Scientist: The target is the polymerase beta nucleotidyltransferase domain of a bacterial protein, from a family that transfers nucleotides.
Target sequence: MPFGLPPKIIDAIQAYFKQYPEVECVKVYGSRAMGTEKPGSDIDLAIFSNQDKTILVGKILGELEELSTPYLFDVTDYAKIEHPPLKDHIDRVGKIIYKKK
The binder is an antibody Fv, a VH and a VL.
Starting VH and VL: VH: DVQLQESGPSLVKPSQTLSLTCSVTGDSVSSGRWSWIRKFPGNRLEYMGFVIDEGQTGYNPSLKSRISITRDTSKNQYYLDLNSVTTEDTATYYCANGYLKYWGQGTLVTVSA VL: DIVLTQSPATLSVTPGNSVSLSCRASQSVSYKLHWYQQKSHESPRLLIKYVSILESGIPSRFSGSGSGTDFTLSINSVETEDFGMYFCQQRRNGLFTFGGGTKLEIK
Where does it sit, and what is our evidence?

Colleague: On a site built from three parts: a helix with Val57, Gly58, Leu61, Gly62 and Glu65; a strand with Leu72, Phe73 and Asp74; and loops with Pro39, Gly40, Asp42, Pro70 and Tyr71. So it mixes greasy patches with acidic spots. Structures and outcomes here are all computed; nobody has measured binding. Numbering runs sequentially along each chain. Residues prefixed H: or L: are the antibody's; those without a prefix are the target's.

In the starting model, H:Ile52 and H:Gln56 touch the proline loops, H:Tyr99 reaches Glu65, Leu72 and the Tyr71 backbone, and L:Tyr50 lies against the helix. L:Lys32 pairs with Asp42, and L:Lys49 with Glu65 and Glu66. This design is the first incumbent.

Scientist: First round. What happens to binding in the L:K32L variant?

Colleague: It likely goes up, by a large margin, so this becomes the incumbent. In CDR-L1, L:Lys32 has a salt bridge to Asp42 and a hydrogen bond to the Phe73 backbone. L:Leu32 gives up both, keeps touching Asp74 and adds Leu61. I infer that a greasy side chain suits Leu61 well enough to outweigh the lost charge pairing.

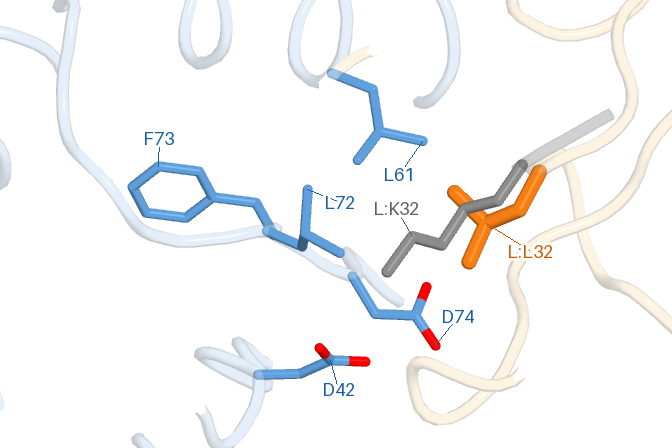
L:K32L with the old side chain in gray, the new one in orange, and target residues Asp42, Leu61, Leu72, Phe73 and Asp74 in blue. Dashes in these pictures mark polar contacts in a single prediction; the discussion ignores those that don't recur across predictions.

Scientist: For my report I need a short answer: what is the expected effect of H:I52F on binding?

Colleague: Expected to have no real effect, so the incumbent stays. In CDR-H2, H:Ile52 touches Pro39 and Pro70; H:Phe52 also covers Gly40 and Tyr71. Elsewhere, H:Phe50 lets go of Gly40 and H:Arg33 loses a hydrogen bond to the Pro70 backbone. Perhaps the gains and losses cancel.

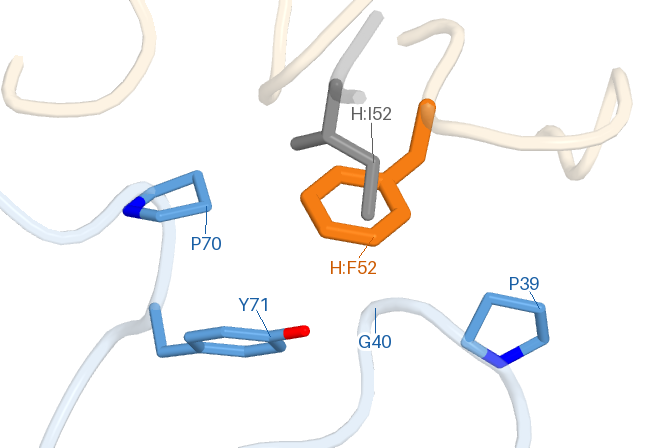
H:I52F beside target residues Pro39, Gly40, Pro70 and Tyr71.

Scientist: The next round combines H:R33M, L:Y31H and L:L32N. Does the set strengthen, weaken or preserve binding?

Colleague: Weakens it, by this estimate, and heavily; the incumbent stays. H:Arg33, in CDR-H1, bonds to the backbones of Gly40 and Pro70 and lies against Pro70 and Leu72. H:Met33 keeps only Leu72. L:His31 still touches Val57, while L:Asn32 has only a faint hold on Phe73 and Asp74. Three mutations move together, so the blame can't be divided here.

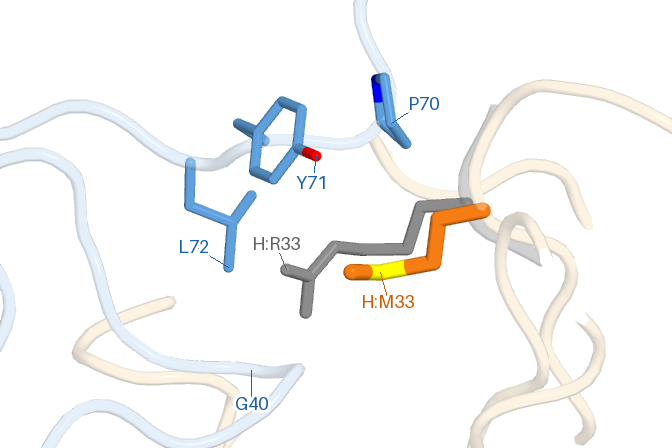
The H:R33M mutation from this set, with target residues Gly40, Pro70, Tyr71 and Leu72.

Scientist: Should H:Y99W go into the affinity-maturation round?

Colleague: No; it seems to undermine binding badly, and the incumbent stays. H:Tyr99, in CDR-H3, touches Glu65 and Leu72 and bonds to the Tyr71 backbone. H:Trp99 keeps both neighbours but loses that bond. The larger ring system may simply be harder to accommodate, though the contacts don't prove it.

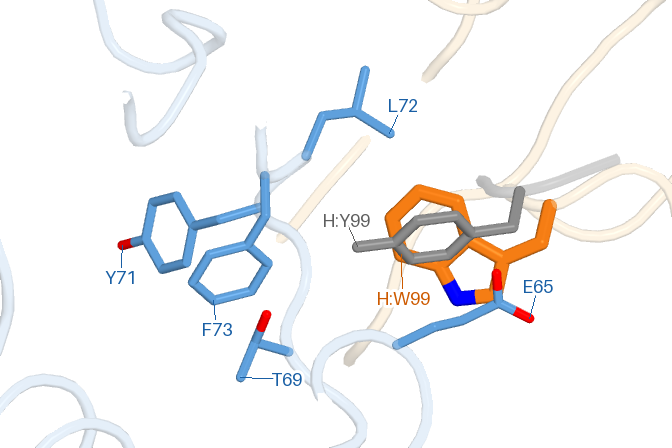
H:Y99W near target residues Glu65, Thr69, Tyr71, Leu72 and Phe73.

Scientist: Your verdict on L:L32V: a help, a hindrance, or neither?

Colleague: A hindrance, by prediction: a plain loss, so leucine remains in the incumbent. L:Leu32 rests firmly on Leu61 and Asp74, whereas L:Val32 makes only marginal contact with them. Valine is greasy too, so my inference is that its shorter side chain falls short.

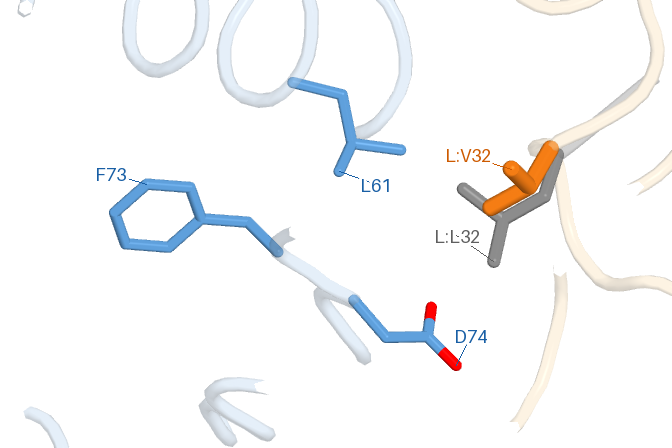
L:L32V with target residues Leu61, Phe73 and Asp74.

Scientist: What verdict would you give H:D53G, H:Y99R and L:Y31N together?

Colleague: Unfavourable; binding is predicted to go down a long way, and the incumbent stays. H:Asp53 touches Pro70, and H:Gly53 touches nothing steadily. H:Arg99 holds Glu65 and its backbone but gives up Leu72 and Tyr71. L:Asn31 has a weaker grip on Val57 than L:Tyr31. The combined loss of contact may explain the drop, but no single mutation can be singled out.

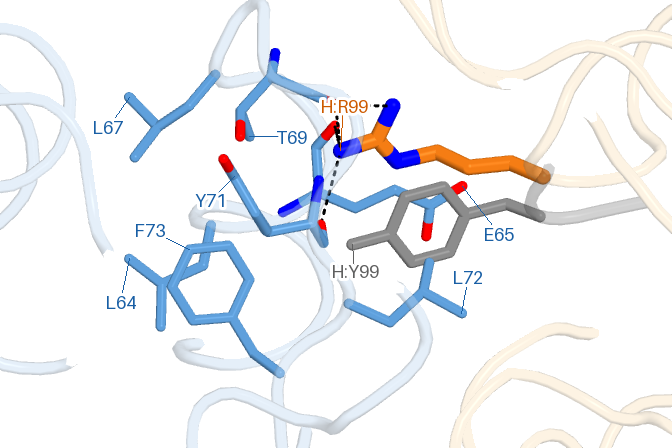
The H:Y99R mutation from this set, with target residues Leu64, Glu65, Leu67, Thr69, Tyr71, Leu72 and Phe73.

Scientist: What happens to binding with H:R33L, H:G98F and H:Y99N combined?

Colleague: It likely goes down, again by a lot, and the incumbent stays. Before the change, H:Arg33 and H:Tyr99 make the contacts already described, and H:Gly98 just brushes Leu72. Afterwards, the model can't place the three new residues reliably, so I can't explain the result from contacts.

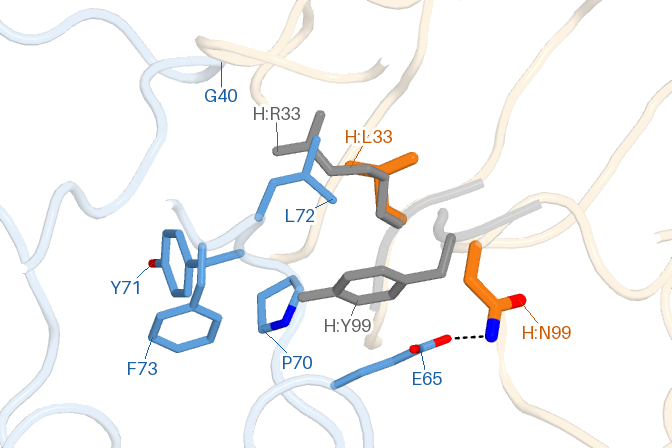
H:R33L and H:Y99N from this set, with target residues Gly40, Glu65, Pro70, Tyr71, Leu72 and Phe73.

Scientist: And H:R33M on its own: what is the expected effect on binding?

Colleague: Expected to diminish binding strongly, so arginine stays in the incumbent. H:Met33 still touches Leu72 but loses Pro70 and both backbone hydrogen bonds. Methionine can't replace arginine's polar bonding, which is the likely reason. This mutation alone is enough for a large predicted loss, though its partners in the earlier set may have added to that one.

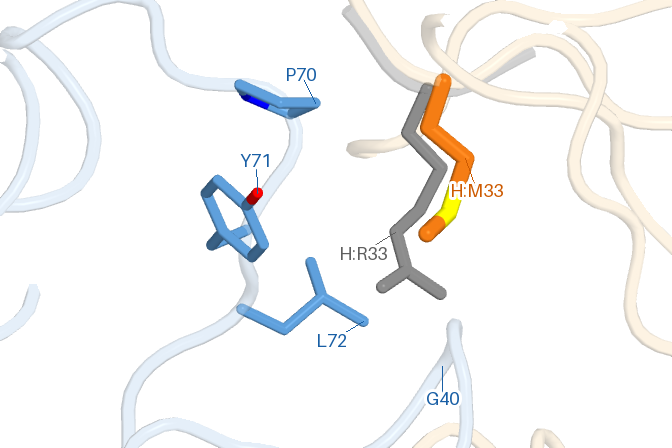
H:R33M alone, with target residues Gly40, Pro70, Tyr71 and Leu72.

Scientist: Next, H:I52F returns with H:D53P and H:Q56D. Strengthens, weakens or preserves?

Colleague: Strengthens, by this estimate: a plain gain, and all three enter the incumbent. H:Phe52 again spreads over Pro39, Gly40, Pro70 and Tyr71. H:Pro53 keeps the Pro70 contact of H:Asp53, and H:Asp56 keeps the Pro39 contact of H:Gln56. H:I52F alone looks flat against this same incumbent, so the gain needs one or both partners, but which one is unresolved.

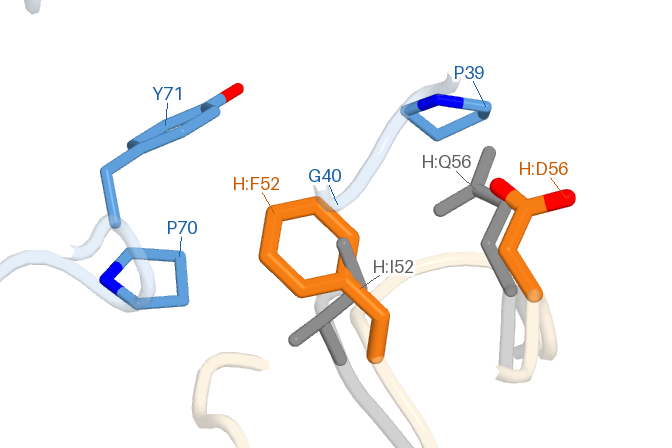
H:I52F and H:Q56D from this set, with target residues Pro39, Gly40, Pro70 and Tyr71.

Scientist: Should H:G32Y go into the affinity-maturation round?

Colleague: No; it seems to undermine binding severely, and the incumbent stays. H:Gly32, in CDR-H1, only grazes Pro70. H:Tyr32 finds a new hydrogen bond and contact at Ser68, yet neighbouring H:Arg33 loses its contact with Pro70. I infer that the added bulk disturbs that neighbour.

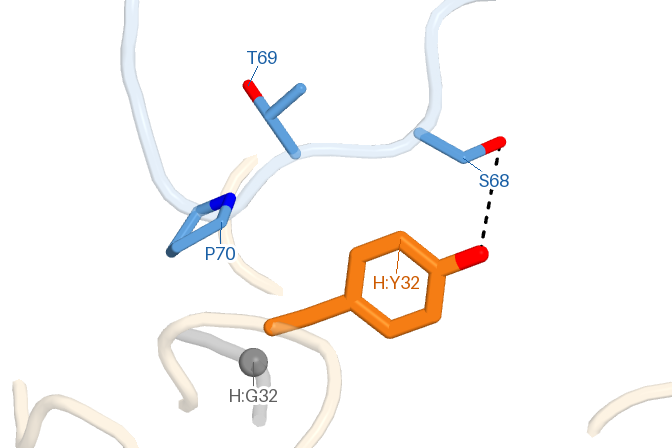
H:G32Y with target residues Ser68, Thr69 and Pro70.

Scientist: Your verdict on H:Y99T: a help, a hindrance, or neither?

Colleague: Neither, really; predicted binding is about level, so the incumbent keeps its tyrosine. H:Thr99 still touches Glu65 but loses Leu72 and the bond to the Tyr71 backbone. Meanwhile L:Tyr50 gains contact with Glu65, which may compensate. Since threonine also lacks the Tyr71 bond, losing that bond can't by itself account for the poor tryptophan result.

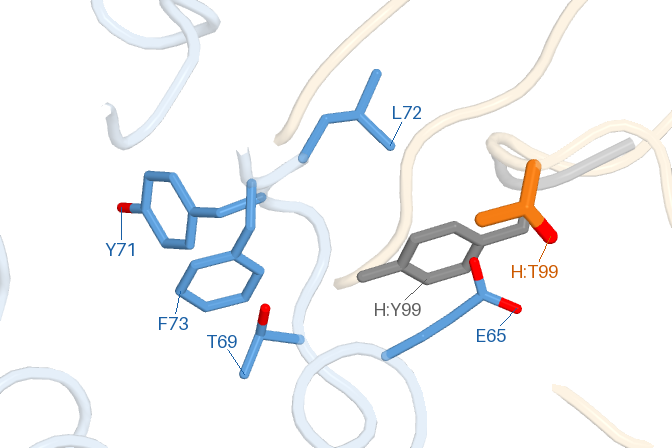
H:Y99T with target residues Glu65, Thr69, Tyr71, Leu72 and Phe73.

Scientist: What verdict would you give H:S31T?

Colleague: Neutral; binding is predicted to be flat, and the incumbent stays. Both H:Ser31 and H:Thr31, in CDR-H1, only skim Pro70. H:Tyr99 picks up a hydrogen bond to the Thr69 backbone, without visible benefit. Such a small change at the edge of the contact plausibly matters little.

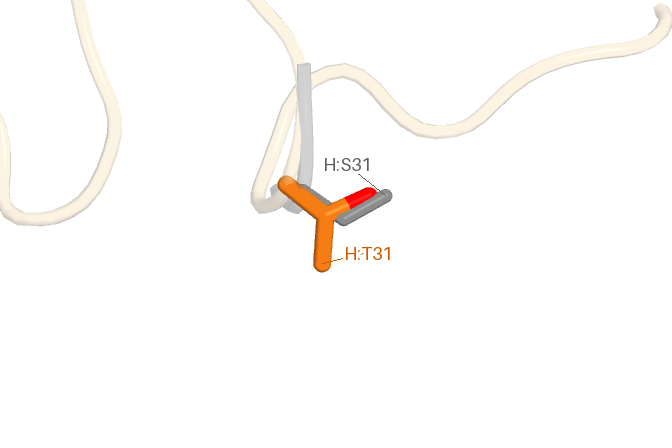
H:S31T, where no target residue is close enough to be drawn.

Scientist: What happens to binding with H:S31R, L:I53T and L:E55D together?

Colleague: It likely stays put, and so does the incumbent. H:Arg31 skims Pro70 just as serine does. In CDR-L2, L:Thr53 has a looser hold on Gly58 than L:Ile53, and position 55 has no steady target contact either way. These look like peripheral positions, though a level total could hide opposing effects.

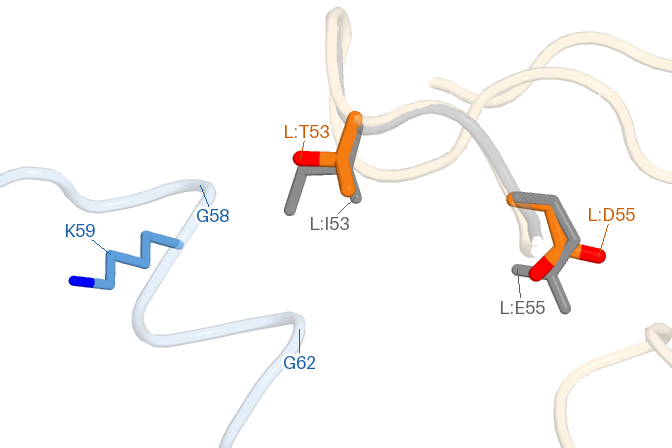
L:I53T and L:E55D from this set, with target residues Gly58, Lys59 and Gly62.

Scientist: In short, what is the expected effect of L:S30I on binding?

Colleague: Expected to diminish binding greatly; the incumbent keeps its serine. L:Ser30, in CDR-L1, hydrogen-bonds to Asp74. L:Ile30 has only glancing contact with Asp74, Val75 and Thr76. A greasy side chain can't replace a polar bond to an acid, which probably explains the loss.

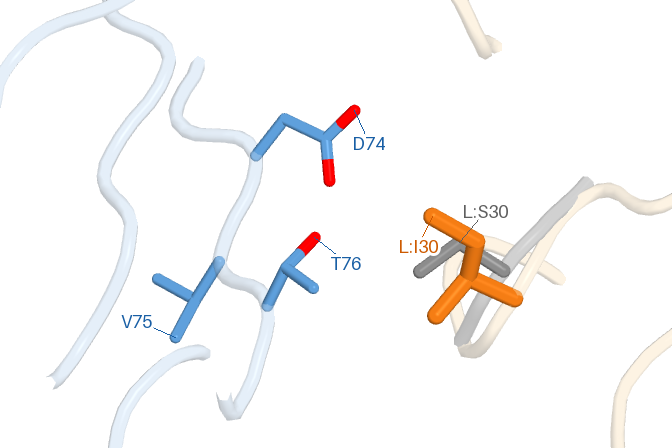
L:S30I with target residues Asp74, Val75 and Thr76.

Scientist: Does H:F52R strengthen, weaken or preserve binding?

Colleague: Weakens it, by this estimate, and by a wide margin; the incumbent stays. H:Phe52 covers Pro39, Gly40, Pro70 and Tyr71. The model gives no trustworthy position for H:Arg52, so its contacts can't explain the fall. A charged chain may suit this proline-lined patch poorly, but that is only an inference.

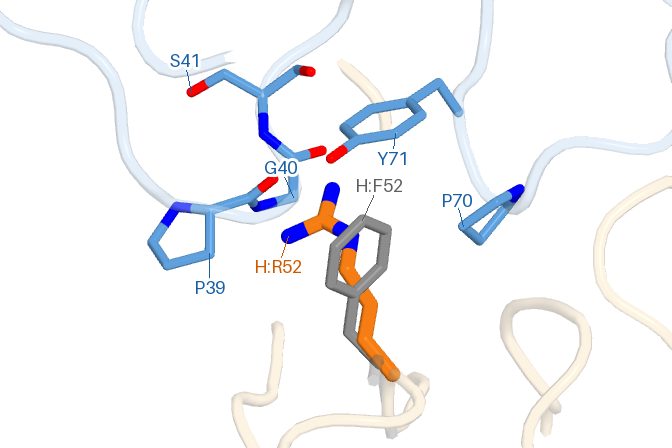
H:F52R laid onto the earlier design's pose, with target residues Pro39, Gly40, Ser41, Pro70 and Tyr71.

Scientist: Should L:Y50H go into the affinity-maturation round?

Colleague: No; it seems to undermine binding badly, and the incumbent stays. L:Tyr50, in CDR-L2, touches Leu61 and Gly62 and hydrogen-bonds to Glu65. L:His50 keeps that bond and Leu61, trading Gly62 for Gly58. The clearer change is next door, where L:Lys49 loses its salt bridges to Glu65 and Glu66. That lost charge pairing is the likeliest reason.

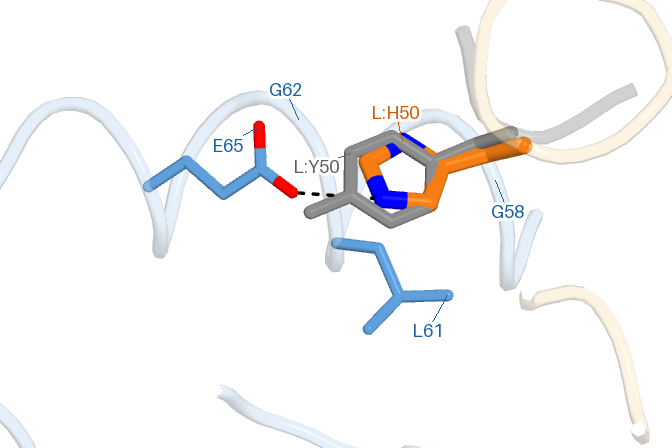
L:Y50H with target residues Gly58, Leu61, Gly62 and Glu65.

Scientist: Your verdict on L:L95Q: a help, a hindrance, or neither?

Colleague: A help, by prediction: a plain gain, and it joins the incumbent. Yet neither L:Leu95 nor L:Gln95, in CDR-L3, has a steady contact with the target. The contacts don't explain this one. Glutamine may suit the loop's own surroundings better, but that is speculation.

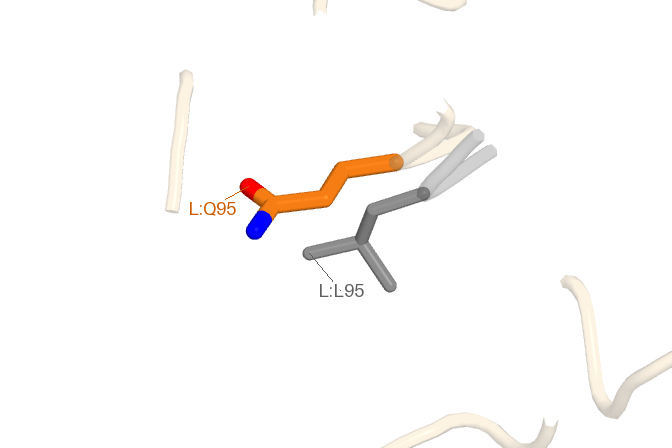
L:L95Q, where no target residue is close enough to be drawn.

Scientist: What verdict would you give H:F52V, L:K49H and L:Y50F together?

Colleague: Unfavourable; binding is predicted to go down sharply, and the incumbent stays. H:Val52 loses the steady contacts of H:Phe52. L:His49 swaps a salt bridge with Glu65 for a hydrogen bond, and L:Phe50 loses its own bond to Glu65 while still touching it. Weaker polar and greasy contacts could both contribute; the set doesn't separate them.

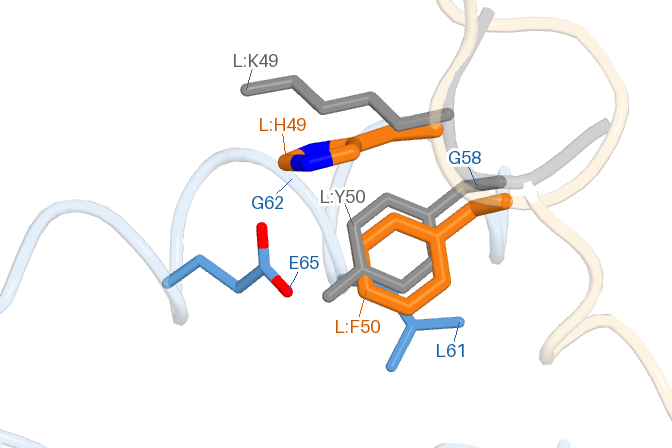
L:K49H and L:Y50F from this set, with target residues Gly58, Leu61, Gly62 and Glu65.

Scientist: So which design finishes on top?

Colleague: The one carrying L:K32L, H:I52F, H:D53P, H:Q56D and L:L95Q, predicted to be far better than the start.
Final VH and VL: VH: DVQLQESGPSLVKPSQTLSLTCSVTGDSVSSGRWSWIRKFPGNRLEYMGFVFPEGDTGYNPSLKSRISITRDTSKNQYYLDLNSVTTEDTATYYCANGYLKYWGQGTLVTVSA VL: DIVLTQSPATLSVTPGNSVSLSCRASQSVSYLLHWYQQKSHESPRLLIKYVSILESGIPSRFSGSGSGTDFTLSINSVETEDFGMYFCQQRRNGQFTFGGGTKLEIK

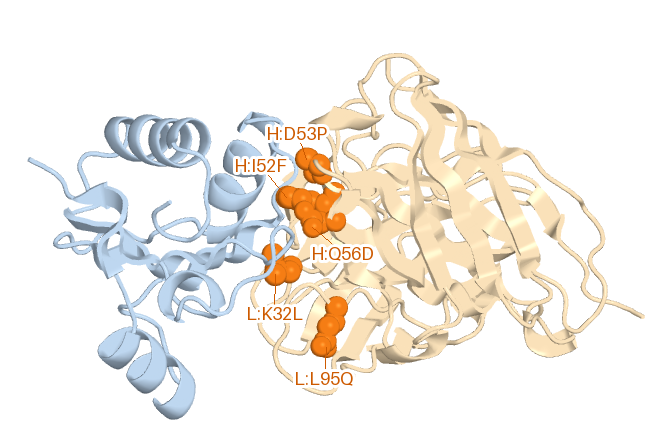
The whole final complex, with the target in pale blue, the binder in pale orange, and the side chains that differ from the start as orange spheres.

Scientist: What does this target want from a binder?

Colleague: The predictions favor a greasy side chain of leucine's length at L:32, against Leu61; valine is worse, and lysine much worse. They favor arginine at H:33, where it bonds to the Gly40 and Pro70 backbones; methionine alone costs a lot.

Over the proline loops, phenylalanine at H:52 works within the winning H:F52, H:P53 and H:D56 trio, but shows no gain alone. Arginine there is strongly disfavored.

Facing the acids, keep serine at L:30 for Asp74, tyrosine at L:50, and lysine at L:49 for Glu65. The case for L:Lys49 is indirect, because its own replacement is tried only within a set. H:99 accepts tyrosine or threonine but not tryptophan.

Avoid bulk at H:32, and expect little from H:31. Glutamine at L:95 is favored for reasons the contacts don't show. More contacts alone don't guarantee a better prediction, and whether any of these designs really binds is still unknown.